The starting design is an 89-residue minibinder that lays its second and third helices against the protein NrdI from Wigglesworthia glossinidia brevipalpis.

Target sequence: MSVLVYFSSSSENTHRFVKKLCIPAKRIPLIDKKEFQIKSPYILVIPSYNNGILDTAVPHQVTNFLNTLHNKFFLKGVIGSGNKNFGVNFCIAGNIISKKYKVPLLYKFELLGTNKDVINVKNGINKFWKKLNLEKKNQNA

Starting design: MSEDMTLEELLEFLKNEKDLDYVMKNHDKIISITNKSIKEFLEETDEEKIQKDTKDFEEVFELMGKRIDKADKREKKKEKKKDKKEKKN

Structure prediction before any mutation:
Amino acid sequence: MSVLVYFSSSSENTHRFVKKLCIPAKRIPLIDKKEFQIKSPYILVIPSYNNGILDTAVPHQVTNFLNTLHNKFFLKGVIGSGNKNFGVNFCIAGNIISKKYKVPLLYKFELLGTNKDVINVKNGINKFWKKLNLEKKNQNA
Amino acid sequence: MSEDMTLEELLEFLKNEKDLDYVMKNHDKIISITNKSIKEFLEETDEEKIQKDTKDFEEVFELMGKRIDKADKREKKKEKKKDKKEKKN
């Protein structure tokens, strides 16, 4: 059961960050698949690409993923990554998703993230789910 | 159905509305109400309200998830019948 969904390009930067979290996560496929559905509340980790240019900053795989009702309904938060060399467009994909789907932008980090970013994101995700009472231990269920 | 519903009113709607097409027609409103209610919930400090809202969210997620599943299954059945009919020409 996954509470984290992410997209990572072939550069693998976001994938490496998510692996450091040691939280169950599902990766959005690079090649579009017919049926990648999330049927429980989740947080999305998304990079900004294409120099943060607004029309193409959100990877099309993420746009397609969010075009189904399960994936749209269950999205409850977004974490953005980016490159500070993009200036004002830093983490713009996270901002676009947060605004369009009316979900909180929970955290922003650069590229692979620092060890502090990993700690902050891990703690933030746990705090978010604890309040919604979705962080129940599986052995107690 | 109003976009101004509370979480409790949304839950009552989902419990009582049996018309799948009407629920799915209103999916954007249901998403908006749910996400607005989560934003308010994250700022809530009254423990009794938090406990009630947590249970209401669990039911909303379950009931709406089931409706989306039903809609998806219905669409897949329509596609299979169409494909089968075209093959038997």

All structures and outcomes here come from computed predictions of the interface, not from measured affinities.

The binder's Ile31, Thr34, Phe61, Met64 and Ile68 gather around target Phe73. To one side, binder Phe41, Leu42, Thr54 and Phe57 cover the target's stretch from Phe128 to Asn133. Binder Asp28, Asn35, Asp69 and Asp72 add salt bridges and hydrogen bonds.

## Trial 1: positions 34, 68 and 69

Thr34→Trp and Ile68→Asn replace two neighbours of target Phe73, while Asp69→Tyr removes a partner of target Lys39 and His70. The design ranks far lower than the start, and no reliable binding pose emerges. A polar residue in the hydrophobic patch or crowding by the new rings could be responsible.

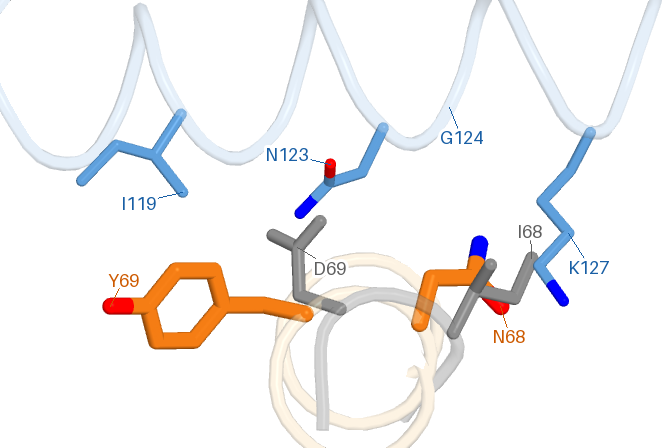
Ile68→Asn and Asp69→Tyr, with the old binder laid onto the new pose, old side chains in gray, new ones in orange, and target Ile119, Asn123, Gly124 and Lys127 in blue. The close-ups each come from a single predicted structure, whose polar contacts are dashed; some don't hold up in repeat predictions, and the text doesn't count them.

## Trial 2: positions 34, 68 and 72

Thr34→Ile and Ile68→Leu again alter the packing on target Phe73, and Asp72→Glu lengthens an acid bonded to target Gln37 and His70. This is a poorer predicted binder than the start. Ile34 and Leu68 keep the same partners, but Glu72 loses target His70, and the salt bridge to target Lys39 disappears. Small changes in shape may unsettle this polar edge.

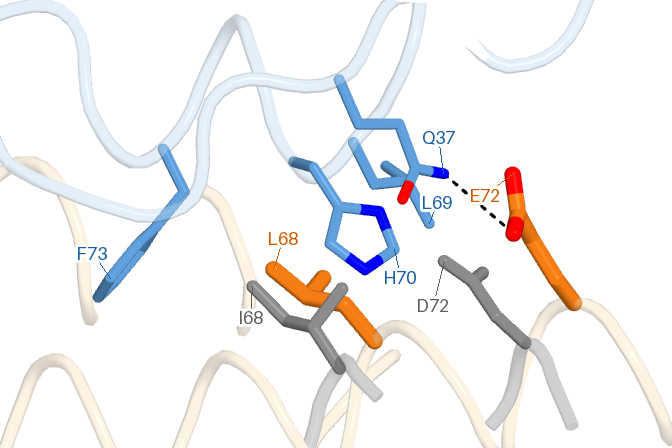
Ile68→Leu and Asp72→Glu with target Gln37, Leu69, His70 and Phe73.

## Trial 3: positions 27, 39, 41 and 86

The substitutions are His27→Phe, Lys39→Leu, Phe41→His and Glu86→Gly. His27 rests on target Leu69, binder Lys39 grazes target Lys102, Phe41 lies against target Lys131 and Leu132, and Glu86 has no lasting contact.

The design ranks higher and becomes the running best. Phe27 spans target Leu69, Lys72 and Phe73, Leu39 meets target Pro104, and His41 hydrogen-bonds to the backbone of target Lys131. Wider nonpolar coverage and the new bond may both help, but their effects cannot be separated.

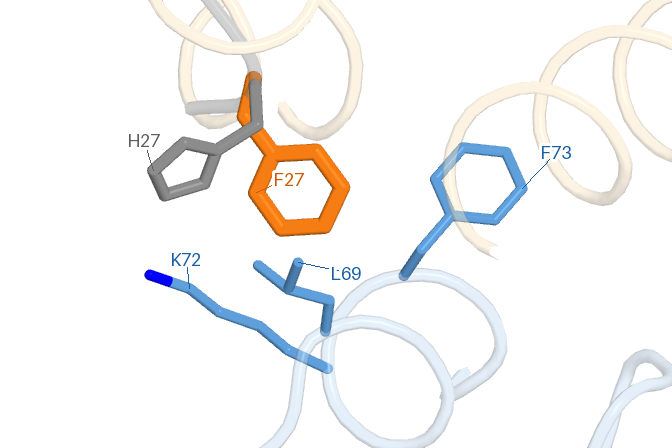
His27→Phe with target Leu69, Lys72 and Phe73.

## Trial 4: positions 31, 39, 61 and 64

Ile31→Glu, Phe61→Ile and Met64→Trp all change residues touching target Phe73, and Leu39→Ser removes the leucine on target Pro104. The combination is predicted to be severely damaging, and the binder cannot be placed with confidence. Adding a charge beside the hydrophobic core while reshaping it probably spoils the fit.

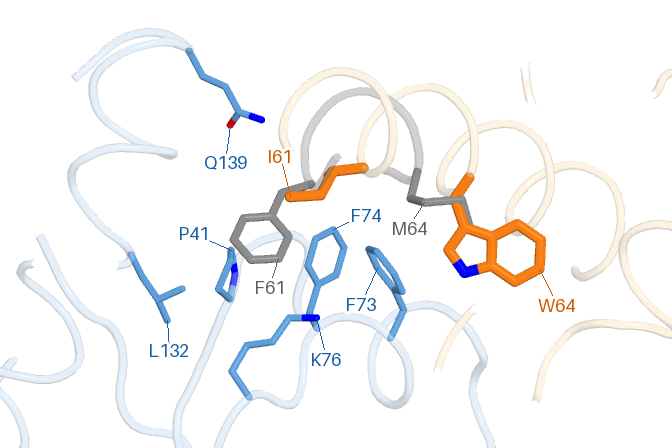
Phe61→Ile and Met64→Trp with target Pro41, Phe73, Phe74 and Lys76.

## Trial 5: positions 69 and 72

Asp69→Ser and Asp72→Glu alter two acids bonded to target His70, the first also paired with target Lys39. The ranking is essentially unchanged, and neither is kept. Both new residues bond to target His70, and Glu72 adds target Gln37. The lost salt bridge seems dispensable, or is offset by a new one from binder Glu58 to target Lys137.

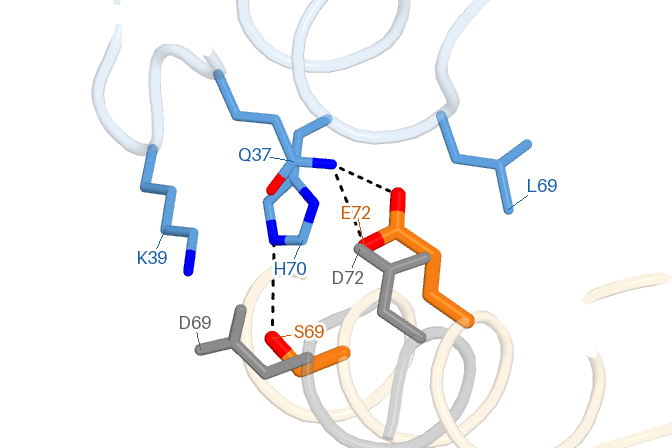
Asp69→Ser and Asp72→Glu with target Gln37, Lys39, Leu69 and His70.

## Trial 6: positions 54 and 87

Thr54→Gln lengthens a residue that bonds to the backbone of target Lys131 and touches target Leu132 and Asn133. Lys87→Gly changes a loop residue with no steady partner. The result is a better predicted binder, and both substitutions join the running best. Gln54 has the same partners as the threonine, so the contacts do not explain the gain.

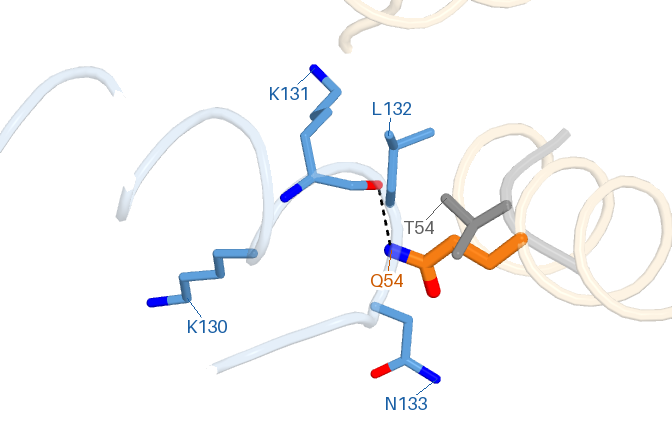
Thr54→Gln with target Lys130, Lys131, Leu132 and Asn133.

## Trial 7: positions 27, 31, 32 and 54

Phe27→Ile and Ile31→Tyr replace residues on target Lys72 and Phe73. Ser32→Glu changes one that skims target Lys102, and Gln54→His one bonded to target Lys131.

The design ranks far below the running best. Ile27 retains only target Leu69, yet Tyr31 bonds to the backbone of target Tyr101, Glu32 pairs with target Lys102, and His54 gains backbone bonds. These additions make the drop hard to explain, though tyrosine may be too bulky beside target Phe73.

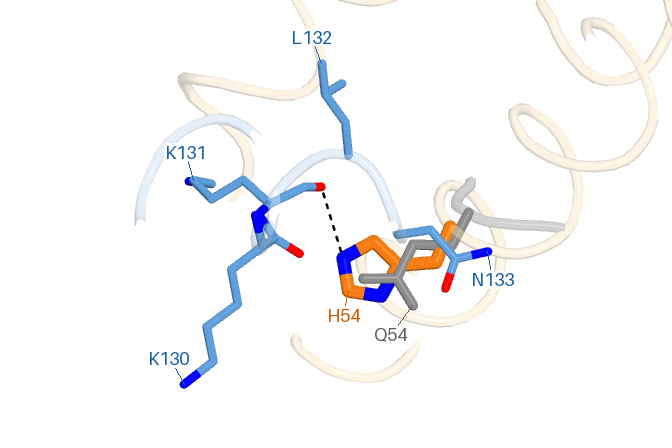
Gln54→His with target Lys130, Lys131, Leu132 and Asn133.

## Trial 8: positions 69 and 72

Asp69→Ser and Asp72→Glu return, now alongside Gln54. Both aspartates bond to target His70, with Asp69 bridging to target Lys39 and Asp72 close to the like charge of target Glu35. The pair is again predicted to be tolerated, and the running best stands. Glu72 adds target Gln37 and Leu69, perhaps balancing the lost bridge.

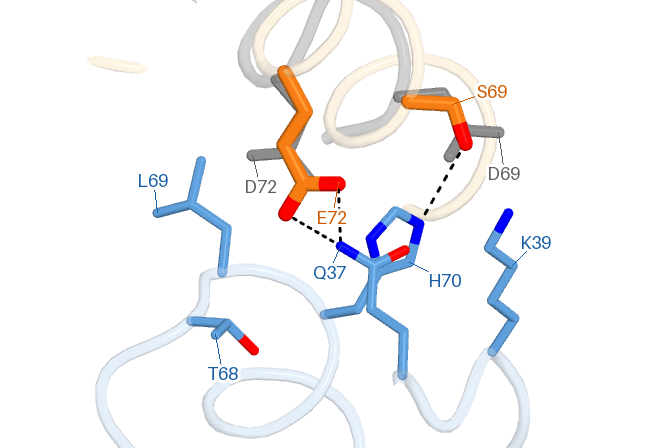
Asp69→Ser and Asp72→Glu with target Gln37, Lys39, Leu69 and His70.

## Trial 9: positions 38, 42, 68 and 69

Ile38→Tyr and Leu42→Phe enlarge residues on target Phe128. Ile68→Val shortens one on target Leu69, His70 and Phe73, and Asp69→Gln neutralizes the partner of target Lys39. This design ranks lower. Tyr38 bonds to the backbone of target Phe128, but Phe42 loses that residue and Val68 no longer reaches target Phe73. Thinner packing on these two rings is a plausible cause.

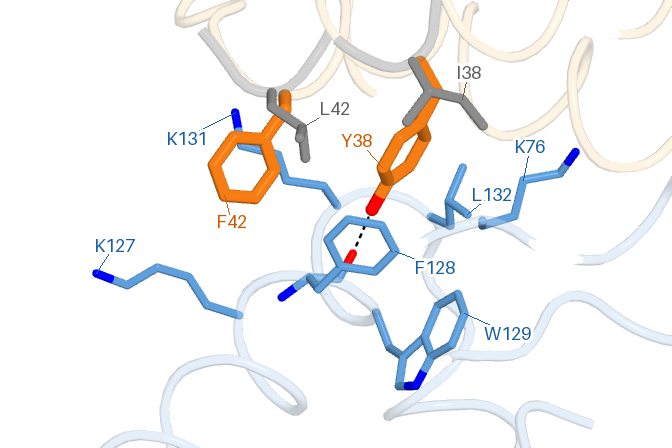
Ile38→Tyr and Leu42→Phe with target Lys127, Phe128, Lys131 and Leu132.

## Trial 10: positions 42, 54, 61 and 76

Leu42→Trp and Gln54→Asn alter two contacts of target Lys131. Phe61→Met removes the ring lying against target Pro41, Phe73 and Phe74, and binder Lys76→His changes a residue that only brushes target Glu35.

Together they give a poorer predicted binder. Trp42 adds target Lys127 but loses the backbone bond to target Lys131, Asn54 loses target Asn133, and Met61 keeps the ring's partners. A flexible methionine may fill this aromatic site less well, although the other changes could equally matter.

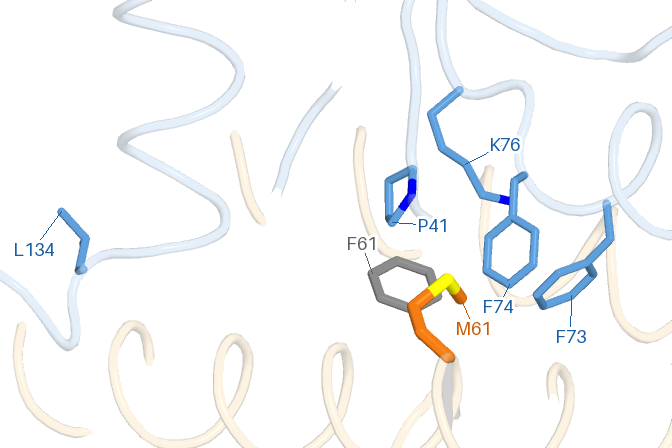
Phe61→Met with target Pro41, Phe73, Phe74 and Lys76.

## Trial 11: positions 37, 41, 54 and 60

His41→Phe and Gln54→Arg replace residues bonded to the backbone of target Lys131, while Ser37→Ala and Val60→Thr affect residues with little or no contact. The design ranks level with the running best and is set aside. Arg54 bonds to the backbone of target Lys130, Lys131 and Leu134, and Phe41 touches target Leu132. Packing lost by binder Met24, Ile38 and Leu42 may cancel these gains.

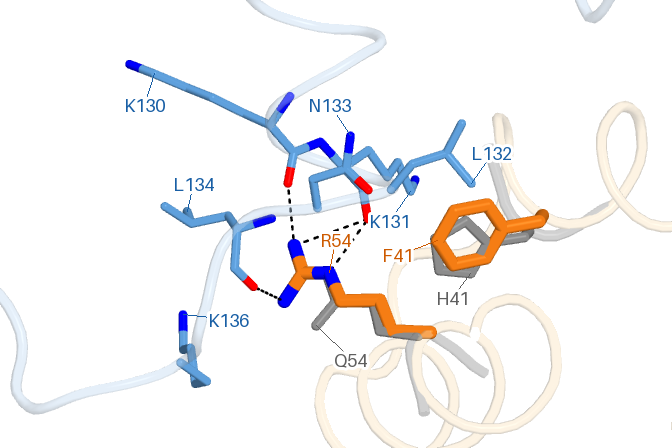
Gln54→Arg and His41→Phe with target Lys130, Lys131, Leu132 and Leu134.

## Trial 12: positions 51, 67 and 72

Gln51→Lys and Arg67→Phe change residues without stable target contacts, and Asp72→Glu extends a partner of target His70. All three together are predicted to be tolerated, but are not adopted. Lys51 and Phe67 stay unengaged, while Glu72 again adds target Gln37 and Leu69, suggesting that extra reach here is worth little.

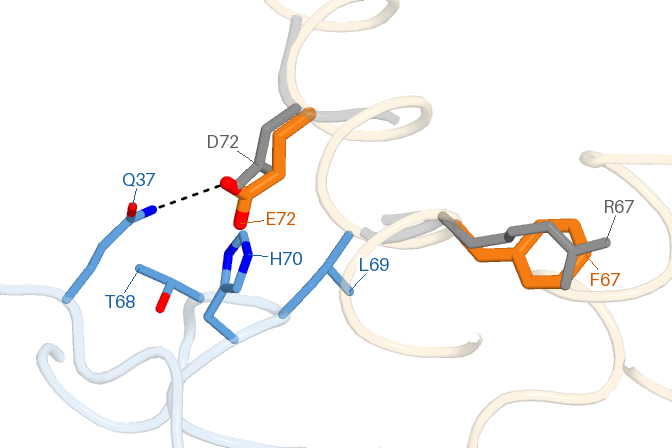
Asp72→Glu and Arg67→Phe with target Gln37, Thr68, Leu69 and His70.

## Trial 13: positions 31, 33 and 74

Ile31→Val trims a residue on target Lys72 and Phe73, accompanied by Ile33→Gln and Arg74→Lys outside the interface. The ranking hardly moves, so the running best stays. Val31 holds only target Phe73, which binder Thr34 now touches too. Neighbours may be making up for the smaller side chain.

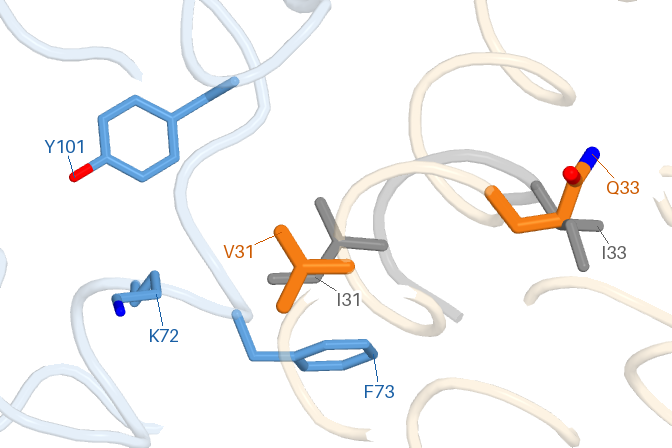
Ile31→Val and Ile33→Gln with target Lys72, Phe73 and Tyr101.

## Trial 14: positions 27 and 42

Phe27→Ala removes the ring covering target Leu69, Lys72 and Phe73, and Leu42→Tyr replaces a contact of target Phe128 and Lys131. Predicted binding is about the same, and neither is carried forward. Ala27 reaches only target Leu69, while Tyr42 keeps the leucine's partners. The ring at 27 appears nonessential, though Tyr42 or new contacts elsewhere may mask its loss.

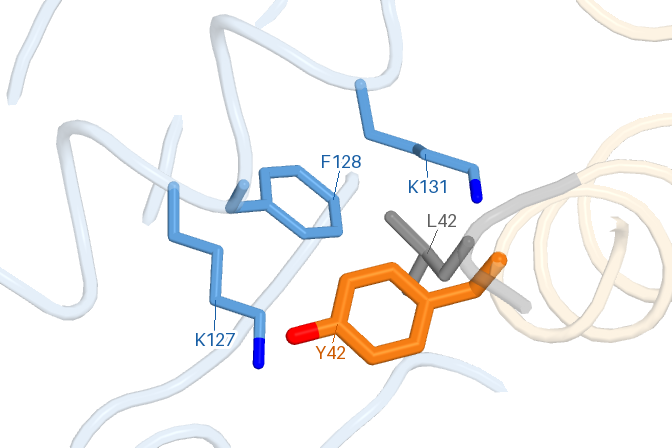
Leu42→Tyr with target Lys127, Phe128 and Lys131.

## Trial 15: positions 28, 54 and 69

Asp28→Gln and Asp69→Glu alter the salt-bridge partners of target Lys72 and Lys39, respectively. Gln54→Asp replaces the amide bonded to the backbone of target Lys131.

The result is a far poorer predicted binder. Glu69 keeps its bridge, but Gln28 scarcely reaches target Lys72, and Asp54 loses the backbone bond and sits near target Glu135. Aspartate cannot donate a hydrogen bond to a carbonyl and repels other acids, which probably contributes, as may the missing bridge at 28.

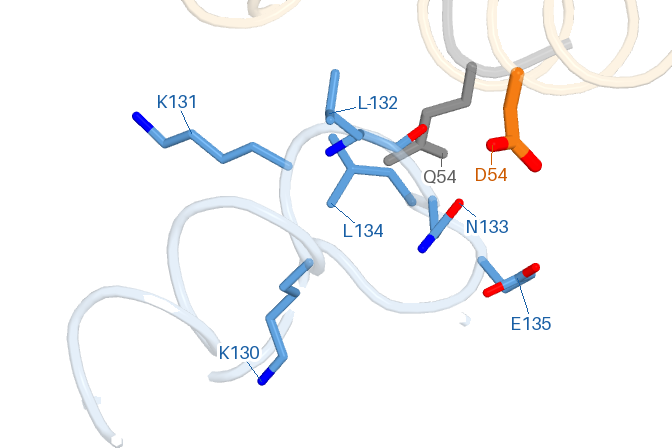
Gln54→Asp with target Lys131, Leu132, Asn133 and Glu135.

## Trial 16: positions 31, 67 and 69

Ile31→Val shortens a contact of target Lys72 and Phe73, Arg67→Phe changes an unengaged residue, and Asp69→Ser removes the acid facing target Lys39 and His70. The design ranks slightly higher and becomes the running best.

Val31 keeps target Phe73, Phe67 finds no partner, and Ser69 just grazes target His70. Binder Thr34, Asn35 and Leu42 gain packing on target Phe73, Val103 and Pro104, respectively. Each substitution has already appeared in a neutral trial, so the small gain may reflect a subtle resettling of the helices.

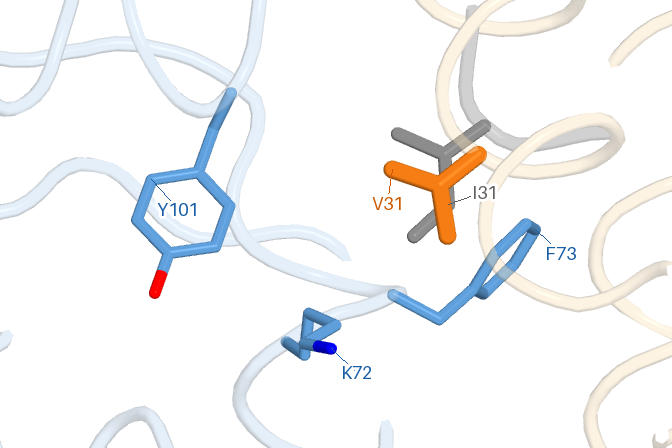
Ile31→Val with target Lys72, Phe73 and Tyr101.

## Trial 17: positions 28, 32 and 42

Asp28→Tyr removes the acid paired with target Lys72, Ser32→Trp enlarges a residue near target Lys102, and Leu42→Val shortens one on target Pro104, Phe128 and Lys131. The design ranks about equal to the running best and is not kept. Tyr28 bonds to the backbone of target Lys100 and Trp32 rests on target Lys102, while Val42 retains only target Phe128. Gains and losses plausibly balance.

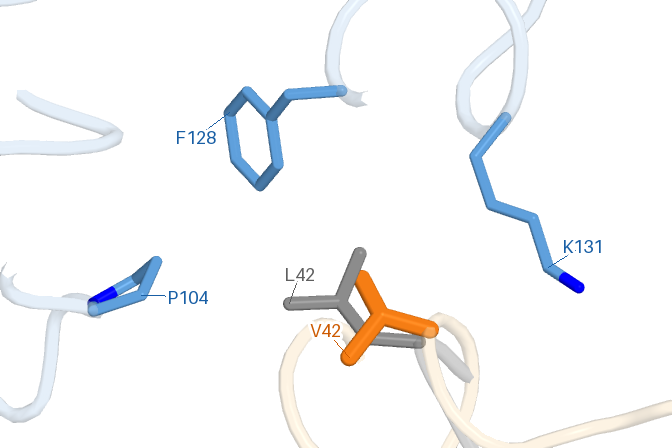
Leu42→Val with target Pro104, Phe128 and Lys131.

## The overall best

The design from trial 16 is the overall best: MSEDMTLEELLEFLKNEKDLDYVMKNFDKIVSITNKSILEHLEETDEEKIQKDQKDFEEVFELMGKFISKADKREKKKEKKKDKKGGKN

It carries His27→Phe, Ile31→Val, Lys39→Leu, Phe41→His, Thr54→Gln, Arg67→Phe, Asp69→Ser, Glu86→Gly and Lys87→Gly. It ranks far higher than the start, and its interface is predicted with confidence.

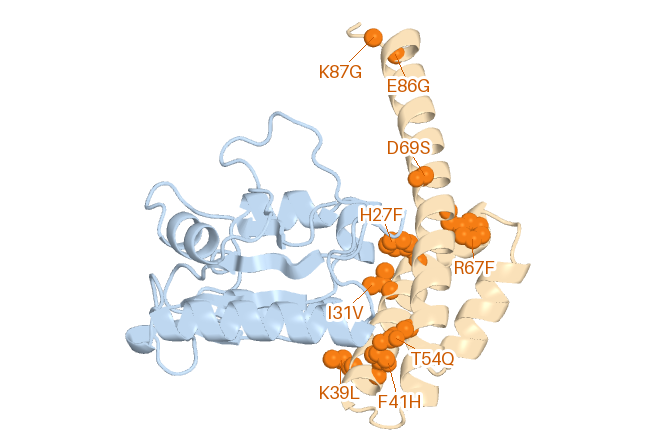
The whole final complex, with the target in pale blue, the binder in pale orange and side chains that differ from the start as orange spheres.

## What this target wants

The predictions favor a largely hydrophobic cradle around target Phe73, made of valine or isoleucine at binder position 31 together with Phe61, Met64 and Ile68. Binder Phe27 extends it but appears replaceable. Binder Ile38, Leu39, Leu42 and Phe57 cover a second patch at target Pro104, Phe128 and Leu132, with some latitude in size at 42.

The backbone around target Lys131 suits a hydrogen-bond donor at binder position 54, with glutamine favored and arginine tolerated. Binder His41 bonds there too, though phenylalanine also serves. At the polar edge, binder position 69 accepts serine and 72 accepts either acid.

The predictions disfavor designs with glutamate or tyrosine at 31, aspartate at 54, or replacements for Phe61 or Ile68, although each was tried only alongside other substitutions. Added hydrogen bonds and salt bridges do not reliably improve predicted binding, so preserving the hydrophobic fit appears to come first.